# Reshaping a nanobody against a carrier domain from Pseudonocardiaceae

Our target, a carrier domain-containing protein from Pseudonocardiaceae: MAAPTRDEVFAVLKEQVLAVAPDLDPVAVVPGASMAELGVDSLDRVDVVVAAVEALGVDAPLHGLGRAANLGELTELLRAGVAP

The starting nanobody: EVQLVESGGGLVQAGESLRLSCAASGSISGAYMEGWYRQPPGKQREGVAAIIVEGFLIYAESVKGRFAISKANAKNTVYLQMNSLRPEDTAVYYCKVTLRGRFYWGQGTQVTVSS

Here is the predicted structure of the unmutated complex.
């Protein structure tokens, strides 16, 4: 089974962001943005990460994922945690 | 398809305690996250406390040391123990459960803290 691409992982993450914040303009959800800048509540940010971890099968500690500076960095951290 | 019903809200004096309950209509034992949010008068809803799938507890800074979240899986119930209540804790409190990638919300219970 092939490892997911960066774009595939970002798409999953974006889906979760929009699920917690359905009023966001999808155009604003880009790798350079952070969930804080997008106005996502701190607890909802955890929900996004947790949901993405399950969807992708990531094996990584959740607190490390919360240190990502933006969605692009979070994408790379999630991607690195996907089992081969 | 999961329904959440909050209870335990009411009117209390500052410094008093309340315990909120959130009863689920079905099993939530597989939930990633069970949490409490609140919406103060005239403000946006904000996160209060959560239990995540690894058993890790998260609290908003404003409630740390005063509030405690817990759950009883056998009862499909999530609790929020609120101690040392302050007038700024006045809000509608909502239960939220994240299960299989979906978000389920309760209807809310009013907590009013008078000075």
């Amino acid at each position: 089974m092939a490892a997911p691409t960066r774009d595939e992982v970002f798409a999953v993450l974006k889906e979760q962001v929009l699920a917690v914040a359905p009023d966001l303009d999808p155009v604003a959800v880009v790798p350079g943005a952070s969930m804080a800048e997008l106005g996502v509540d701190s607890l909802d940010r955890v929900d996004v990460v947790v949901a993405a971890v399950e969807a992708l099968g990531v094996d990584a500690p959740l607190h490390g994922l919360g240190r990502a500076a933006n969605l692009g960095e979070l994408t790379e951290l999630l991607r690195a945690g996907v089992a081969p | 398809e999961v329904q959440l019903v909050e209870s335990g809200g009411g009117l209390v004096q500052a410094g008093e305690s309340l315990r909120l309950s959130c009863a689920a209509s079905g099993s939530i034992s597989g939930a990633y996250m069970e949490g409490w949010y609140r919406q103060p008068p005239g403000k946006q809803r904000e996160g209060v406390a959560a239990i995540i799938v690894e058993g890790f507890l998260i609290y908003a800074e404003s409630v740390k040391g005063r509030f405690a979240i817990s759950k009883a899986n056998a009862k499909n119930t999530v609790y929020l123990q609120m101690n040392s209540l302050r007038p700024e804790d006045t809000a509608v409190y909502y239960c939220k459960v994240t299960l299989r990638g979906r978000f389920y919300w309760g209807q809310g219970t009013q907590v009013t803290v008078s000075s």

The site was mostly helical. On the target, the hydrophobic Ala19, Val20, Leu43, Val46, Val50 and Leu62 lay among the acidic Asp44, Asp47 and Glu54, with Gln16 nearby and Asp41 in a loop. The nanobody met this surface with its three CDR loops and part of its framework. Numbering is sequential along each chain, not by an antibody scheme.

Every structure and outcome here was computed, and none has been checked by experiment. Each candidate carried one substitution in the nanobody and was compared with the baseline, the best design up to that point.

## 1. Ile52Leu

We began in CDR2, where Ile52 only grazed the target's Val46 and Leu62. With leucine, predicted binding was weaker, and the starting design remained the baseline. The candidate could not be placed reliably on the target. The two side chains differ only in branching, so shape may have mattered, though such faint contacts hardly explain the loss.

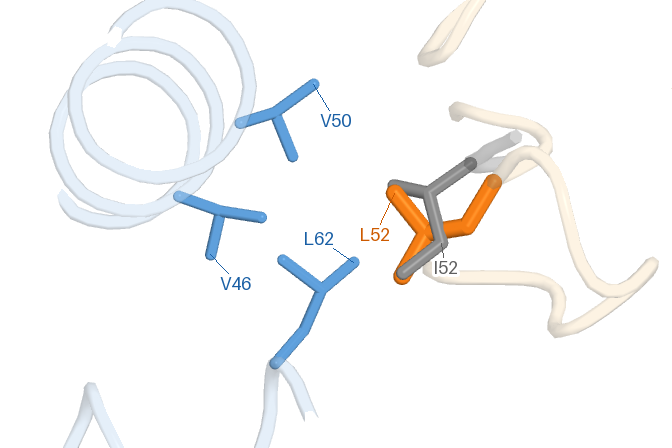
Ile52Leu beside the target's Val46, Val50 and Leu62, with the old side chain gray, the new one orange and target residues blue. Dashes in these pictures mark polar contacts in a single prediction; the text follows the consensus of the predictions, so the two can differ.

## 2. Phe103Val

Over in CDR3, Phe103 rested against the target's Ala19, Val20 and Asp47. Valine proved inferior by the score and was dropped. No trustworthy pose emerged, but a plausible reading is that so short a side chain could not reach across this patch.

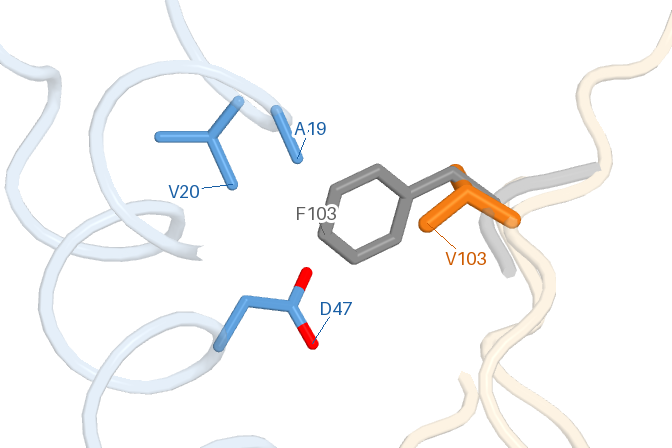
Phe103Val, laid onto the earlier design's pose, with the target's Ala19, Val20 and Asp47.

## 3. Met33Arg

Met33, in CDR1, lay against the target's Leu43, Val46 and Asp47. Would arginine suit that spot? Predicted binding was reduced, and methionine stayed. Again the complex was too uncertain to read. An aspartate was close by, but the other neighbors were hydrophobic, and burying a charge among them was probably costly.

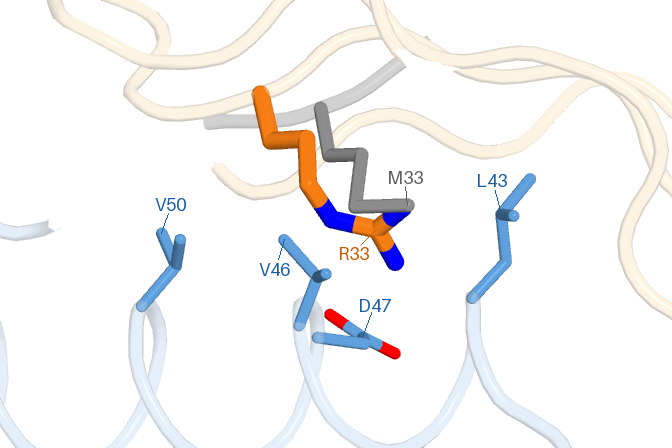
Met33Arg with the target's Leu43, Val46, Asp47 and Val50.

## 4. Tyr32Ala

Next door, Tyr32 leaned on the target's Val50 and Glu54. Cutting it back to alanine made predicted binding stronger, and this candidate became the baseline. Ala32 only brushed those same residues, so added contact was not the explanation. Perhaps the bulky ring had kept the rest of the nanobody from settling.

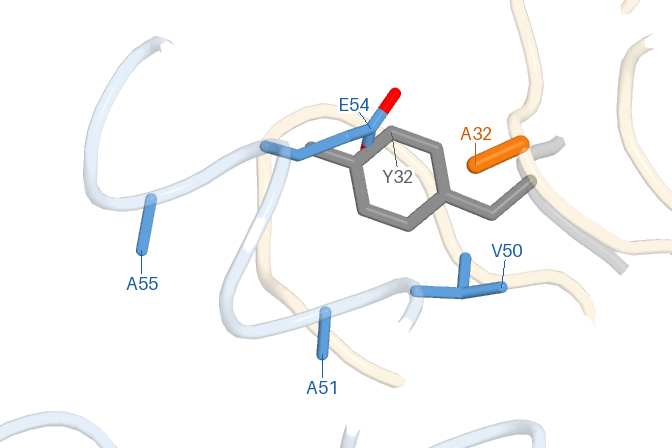
Tyr32Ala with the target's Val50, Ala51, Glu54 and Ala55.

## 5. Arg100Asn

Arg100, in CDR3, made a backbone hydrogen bond to the target's Glu54. With asparagine, predicted binding was essentially unchanged, so the baseline stood. The bond survived, as one might expect when it does not involve the nanobody's side chain. The nanobody's Met33 also picked up contact with the target's Val50, without evident benefit.

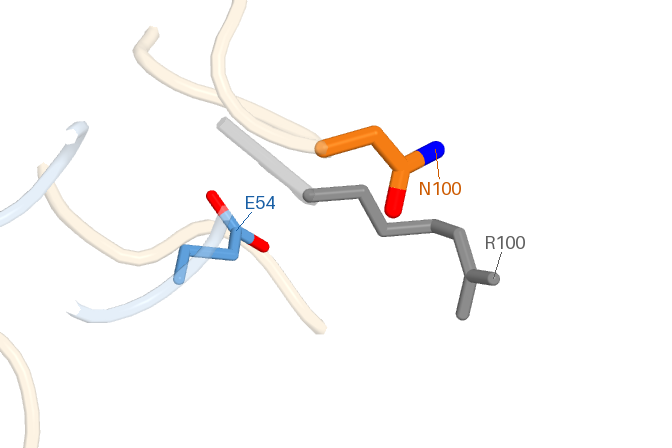
Arg100Asn beside the target's Glu54.

## 6. Leu99Asn

One step back along the loop, Leu99 scarcely reached the target's Glu54. The asparagine candidate was about level by the score and was not kept. Asn99 made equally little contact, suggesting a peripheral side chain. Elsewhere, the nanobody's Met33 gained packing on the target's Val46, and its Gly101 a backbone hydrogen bond to the target's Gln16, with no net gain.

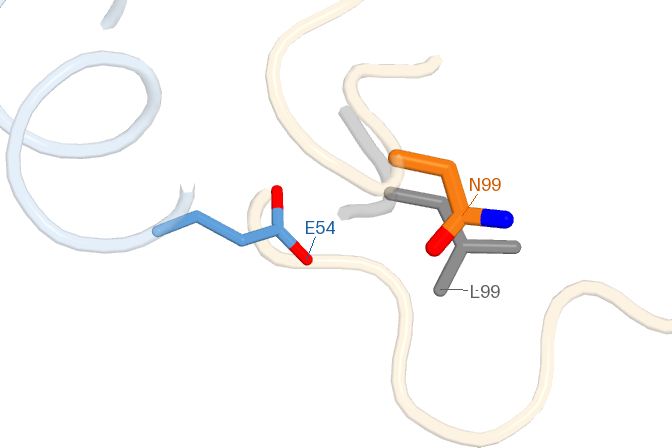
Leu99Asn beside the target's Glu54.

## 7. Met33Phe

We returned to Met33, which in this baseline touched the target's Leu43 and Asp47. Phenylalanine improved predicted binding and was carried forward alongside Ala32. Its partners were the same as methionine's, so the contacts alone do not account for the gain. A rigid, nonpolar ring may have covered the leucine more snugly, which would also fit arginine's poor showing here.

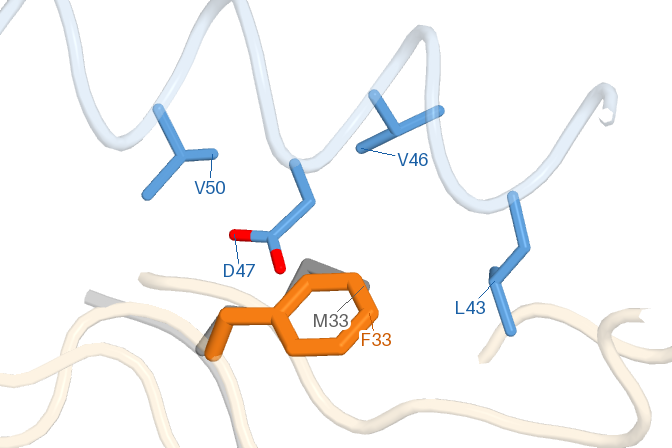
Met33Phe with the target's Leu43, Val46, Asp47 and Val50.

## 8. Leu99Ile

This candidate exchanged Leu99, still at the fringe of the target's Glu54, for its isomer. Predicted binding hardly moved, and leucine stayed. Isoleucine also just skimmed the glutamate. Neither polarity nor branching seemed to count for much at this position.

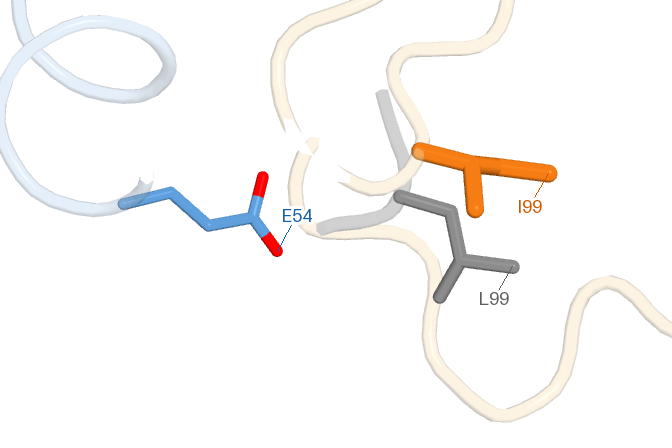
Leu99Ile beside the target's Glu54.

## 9. Ala50Leu

The nanobody's Ala50, in CDR2, sat against the target's Leu43. Enlarging it to leucine made predicted binding much weaker, and the substitution was discarded. There was no dependable pose to inspect. Most likely the alanine's methyl group already filled the available room, and the larger side chain crowded out the target's leucine.

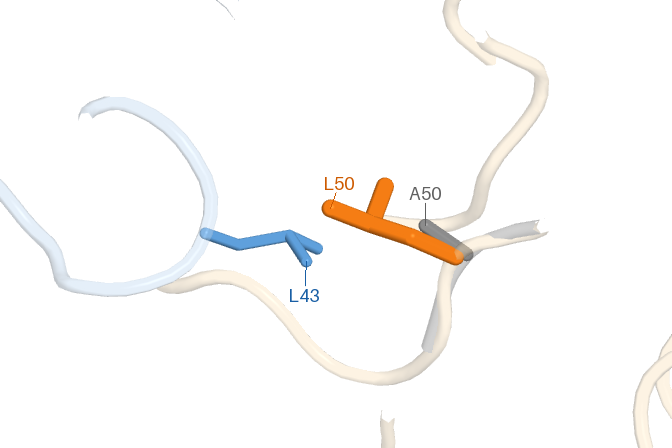
Ala50Leu, laid onto the earlier design's pose, with the target's Leu43.

## 10. Arg100Trp

Now Arg100, with its backbone hydrogen bond to the target's Glu54, was replaced by tryptophan. The score could scarcely separate the two designs, and the baseline held. The bond again persisted. With charged, polar and aromatic residues all faring alike, the side chain appeared to contribute little.

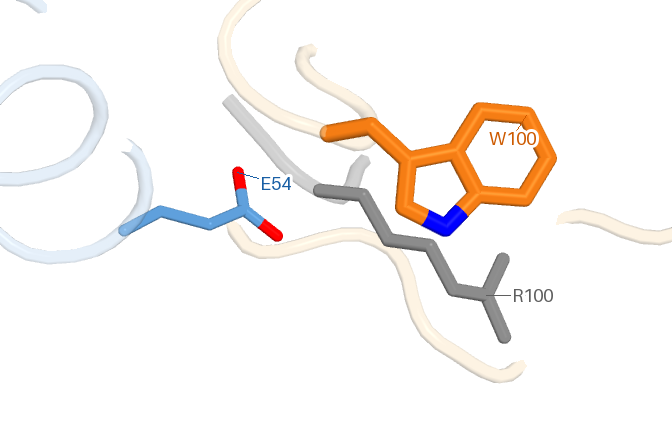
Arg100Trp beside the target's Glu54.

## 11. Phe103Arg

By this stage Phe103 was packed against the target's Ala19, Val20, Asp47 and Ala51. With arginine, predicted binding was much stronger, and we had a new baseline.

Arg103 kept the contact with the target's Val20, formed a salt bridge with its Asp47 and hydrogen-bonded to its Gln16. That chemistry probably suited a mixed patch: arginine's long aliphatic stem can lie on a hydrophobic surface while its charged tip reaches polar partners. The surroundings shifted too. The nanobody's Ala32 and Ile52 settled onto the target's Val50, while its Arg100 and Gly101 lost their backbone hydrogen bonds to the target's Glu54.

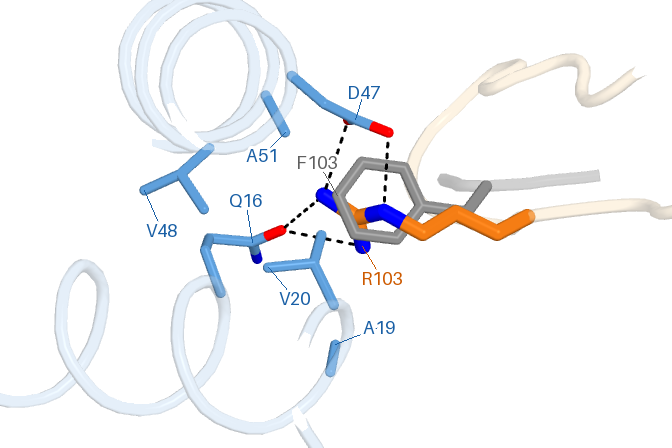
Phe103Arg with the target's Gln16, Ala19, Val20, Asp47, Val48 and Ala51.

## 12. Arg103Gly

Arg103, which engaged the target's Gln16, Val20 and Asp47, was then changed to glycine. Predicted binding fell sharply, so arginine was retained. Gly103 had no lasting contact with the target. In addition, the nanobody's Ala32 lost its packing on the target's Val50, and its Lys96 lost a salt bridge to the target's Asp44. The backbone bonds from Arg100 and Gly101 to the target's Glu54 returned, but apparently could not make up for the missing side chain.

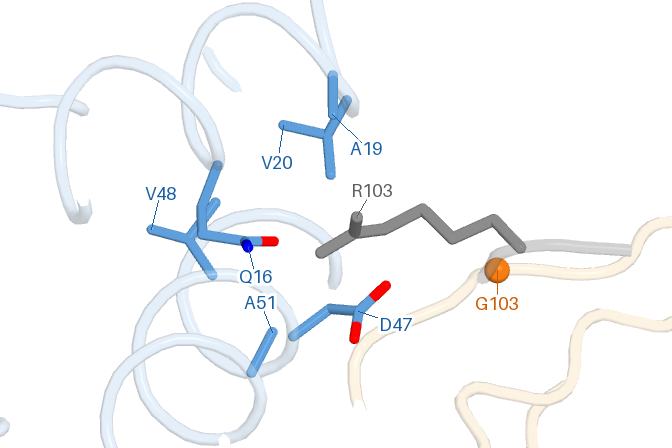
Arg103Gly with the target's Gln16, Ala19, Val20, Asp47, Val48 and Ala51.

## 13. Gly101Val

Gly101, in CDR3, was only lightly in touch with the target's Glu54. Valine left predicted binding about where it was and was not adopted. Val101 did make a backbone hydrogen bond to that glutamate and pack against the target's Ala55. Extra contacts at this edge seemed to be worth little, or were offset by a cost we could not see.

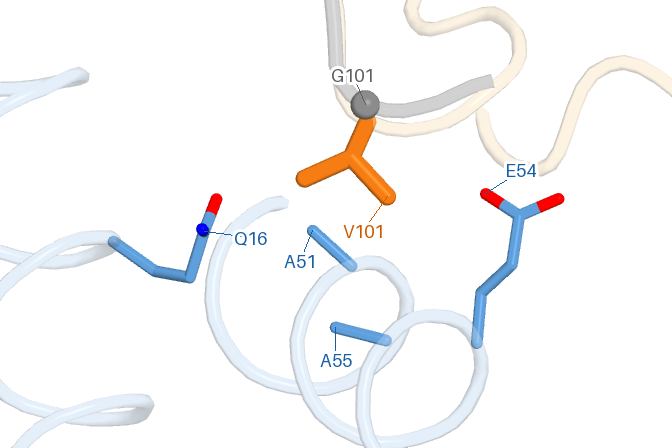
Gly101Val with the target's Gln16, Ala51, Glu54 and Ala55.

## 14. Leu57Thr

Leu57, in CDR2, had no consistent contact with the target. The threonine candidate came out roughly even by the score, leaving the baseline in place. Thr57 stayed clear of the target as well, which probably explains the indifference. The nanobody's Tyr37 and Ile58 lost their packing on the target's Leu43, yet no clear penalty followed.

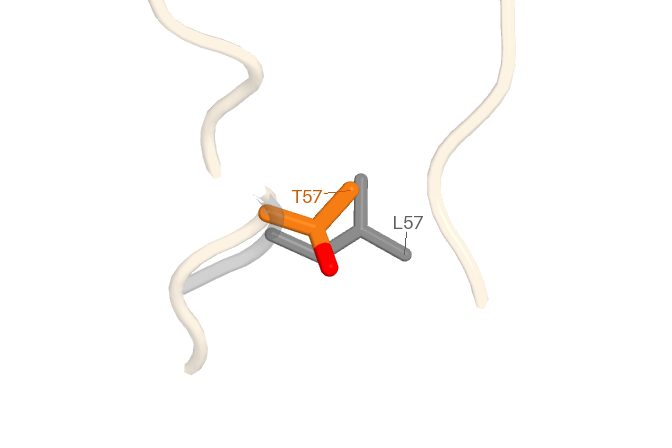
Leu57Thr, with no target residue close enough to be drawn.

## 15. Arg100Asn

Asparagine was tried again at position 100, in a baseline where the arginine now merely grazed the target's Glu54. Predicted binding was effectively unchanged, and Arg100 stayed. Asn100 made the same faint contact. Even beside an acidic residue, the positive charge seemed dispensable.

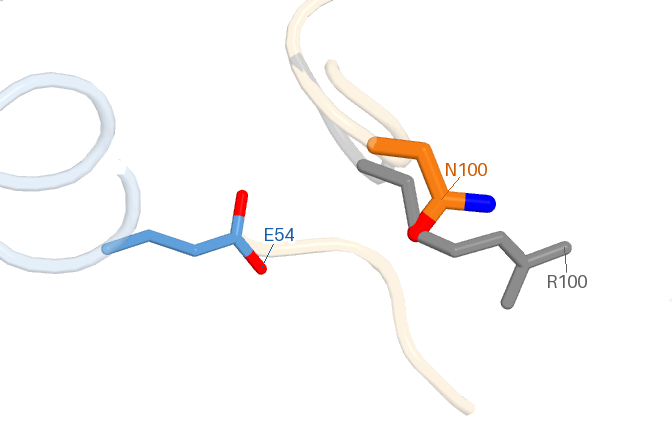
Arg100Asn beside the target's Glu54.

## 16. Arg103Met

Here methionine took the place of Arg103, the partner of the target's Gln16, Val20 and Asp47. This candidate was far inferior by the score and was set aside.

Met103 still packed on the target's Val20 and Asp47, but the salt bridge and hydrogen bond were gone. The nanobody's Ile52 lost contact with the target's Val50. Its Phe33 gained that contact, its Thr98 met the target's Ala51, and its Arg100 regained the backbone bond to the target's Glu54. Since methionine is also long and flexible, the comparison suggested that arginine's advantage came mainly from its charged, hydrogen-bonding tip.

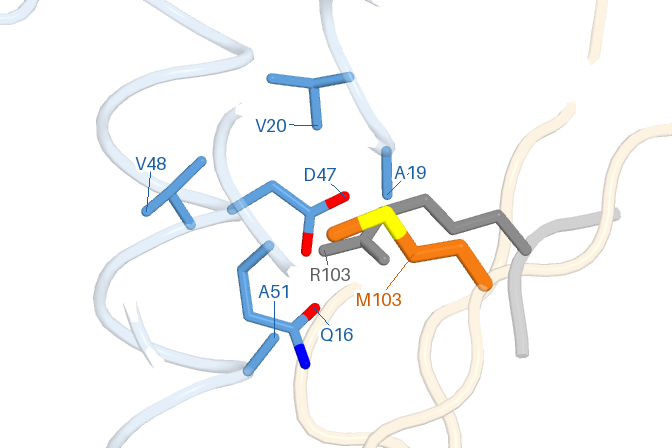
Arg103Met with the target's Gln16, Ala19, Val20, Asp47, Val48 and Ala51.

## 17. Thr98Asp

Thr98, in CDR3, hydrogen-bonded to the target's Asp47. Aspartate reduced predicted binding, and threonine was kept. Asp98 put a negative charge close to that of the target's aspartate, probably turning an attraction into a repulsion. The nanobody's Ala32 also lost its packing on the target's Val50.

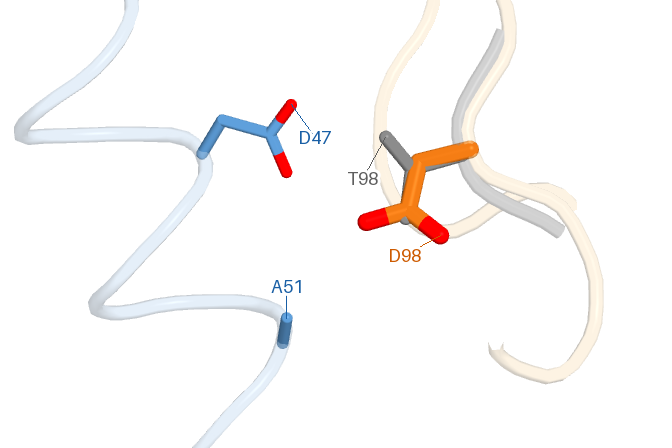
Thr98Asp with the target's Asp47 and Ala51.

## What this target wants from a binder

The best design was candidate 11, carrying Tyr32Ala + Met33Phe + Phe103Arg: EVQLVESGGGLVQAGESLRLSCAASGSISGAAFEGWYRQPPGKQREGVAAIIVEGFLIYAESVKGRFAISKANAKNTVYLQMNSLRPEDTAVYYCKVTLRGRRYWGQGTQVTVSS

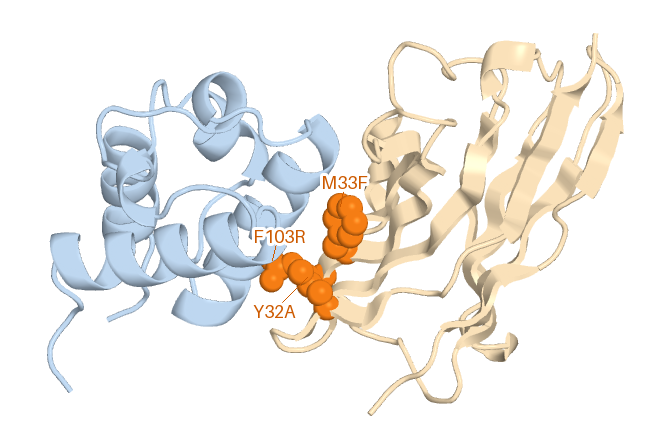
The final complex, with the target pale blue, the nanobody pale orange and the side chains that differ from the start as orange spheres.

Its predicted binding was far stronger than that of the starting design, and its interface was modelled with confidence.

The predictions favored positive charges and hydrogen-bond donors facing the target's aspartates. The nanobody's Arg103 was the clearest case, joining the target's Asp47 to its Gln16 while lying on its Val20. The nanobody's Thr98 hydrogen-bonded to that same aspartate. Its Lys96 paired with the target's Asp44 and Asp47, and its Tyr37 and Gly47 hydrogen-bonded to the target's Asp44 and Asp41, respectively, though those three positions were never varied.

Over the target's Leu43, Val46 and Val50, the predictions favored nonpolar side chains of the right size: phenylalanine at nanobody position 33, small alanines at 32 and 50, and isoleucine at 52, with the untested Ile58 alongside. Nanobody positions 57 and 99 to 101 tolerated the substitutions tried but offered no gain.

What the predictions argued against in the nanobody was extra bulk at 32 or 50, arginine at 33, leucine at 52, a negative charge at 98, and giving up the long, positively charged side chain at 103.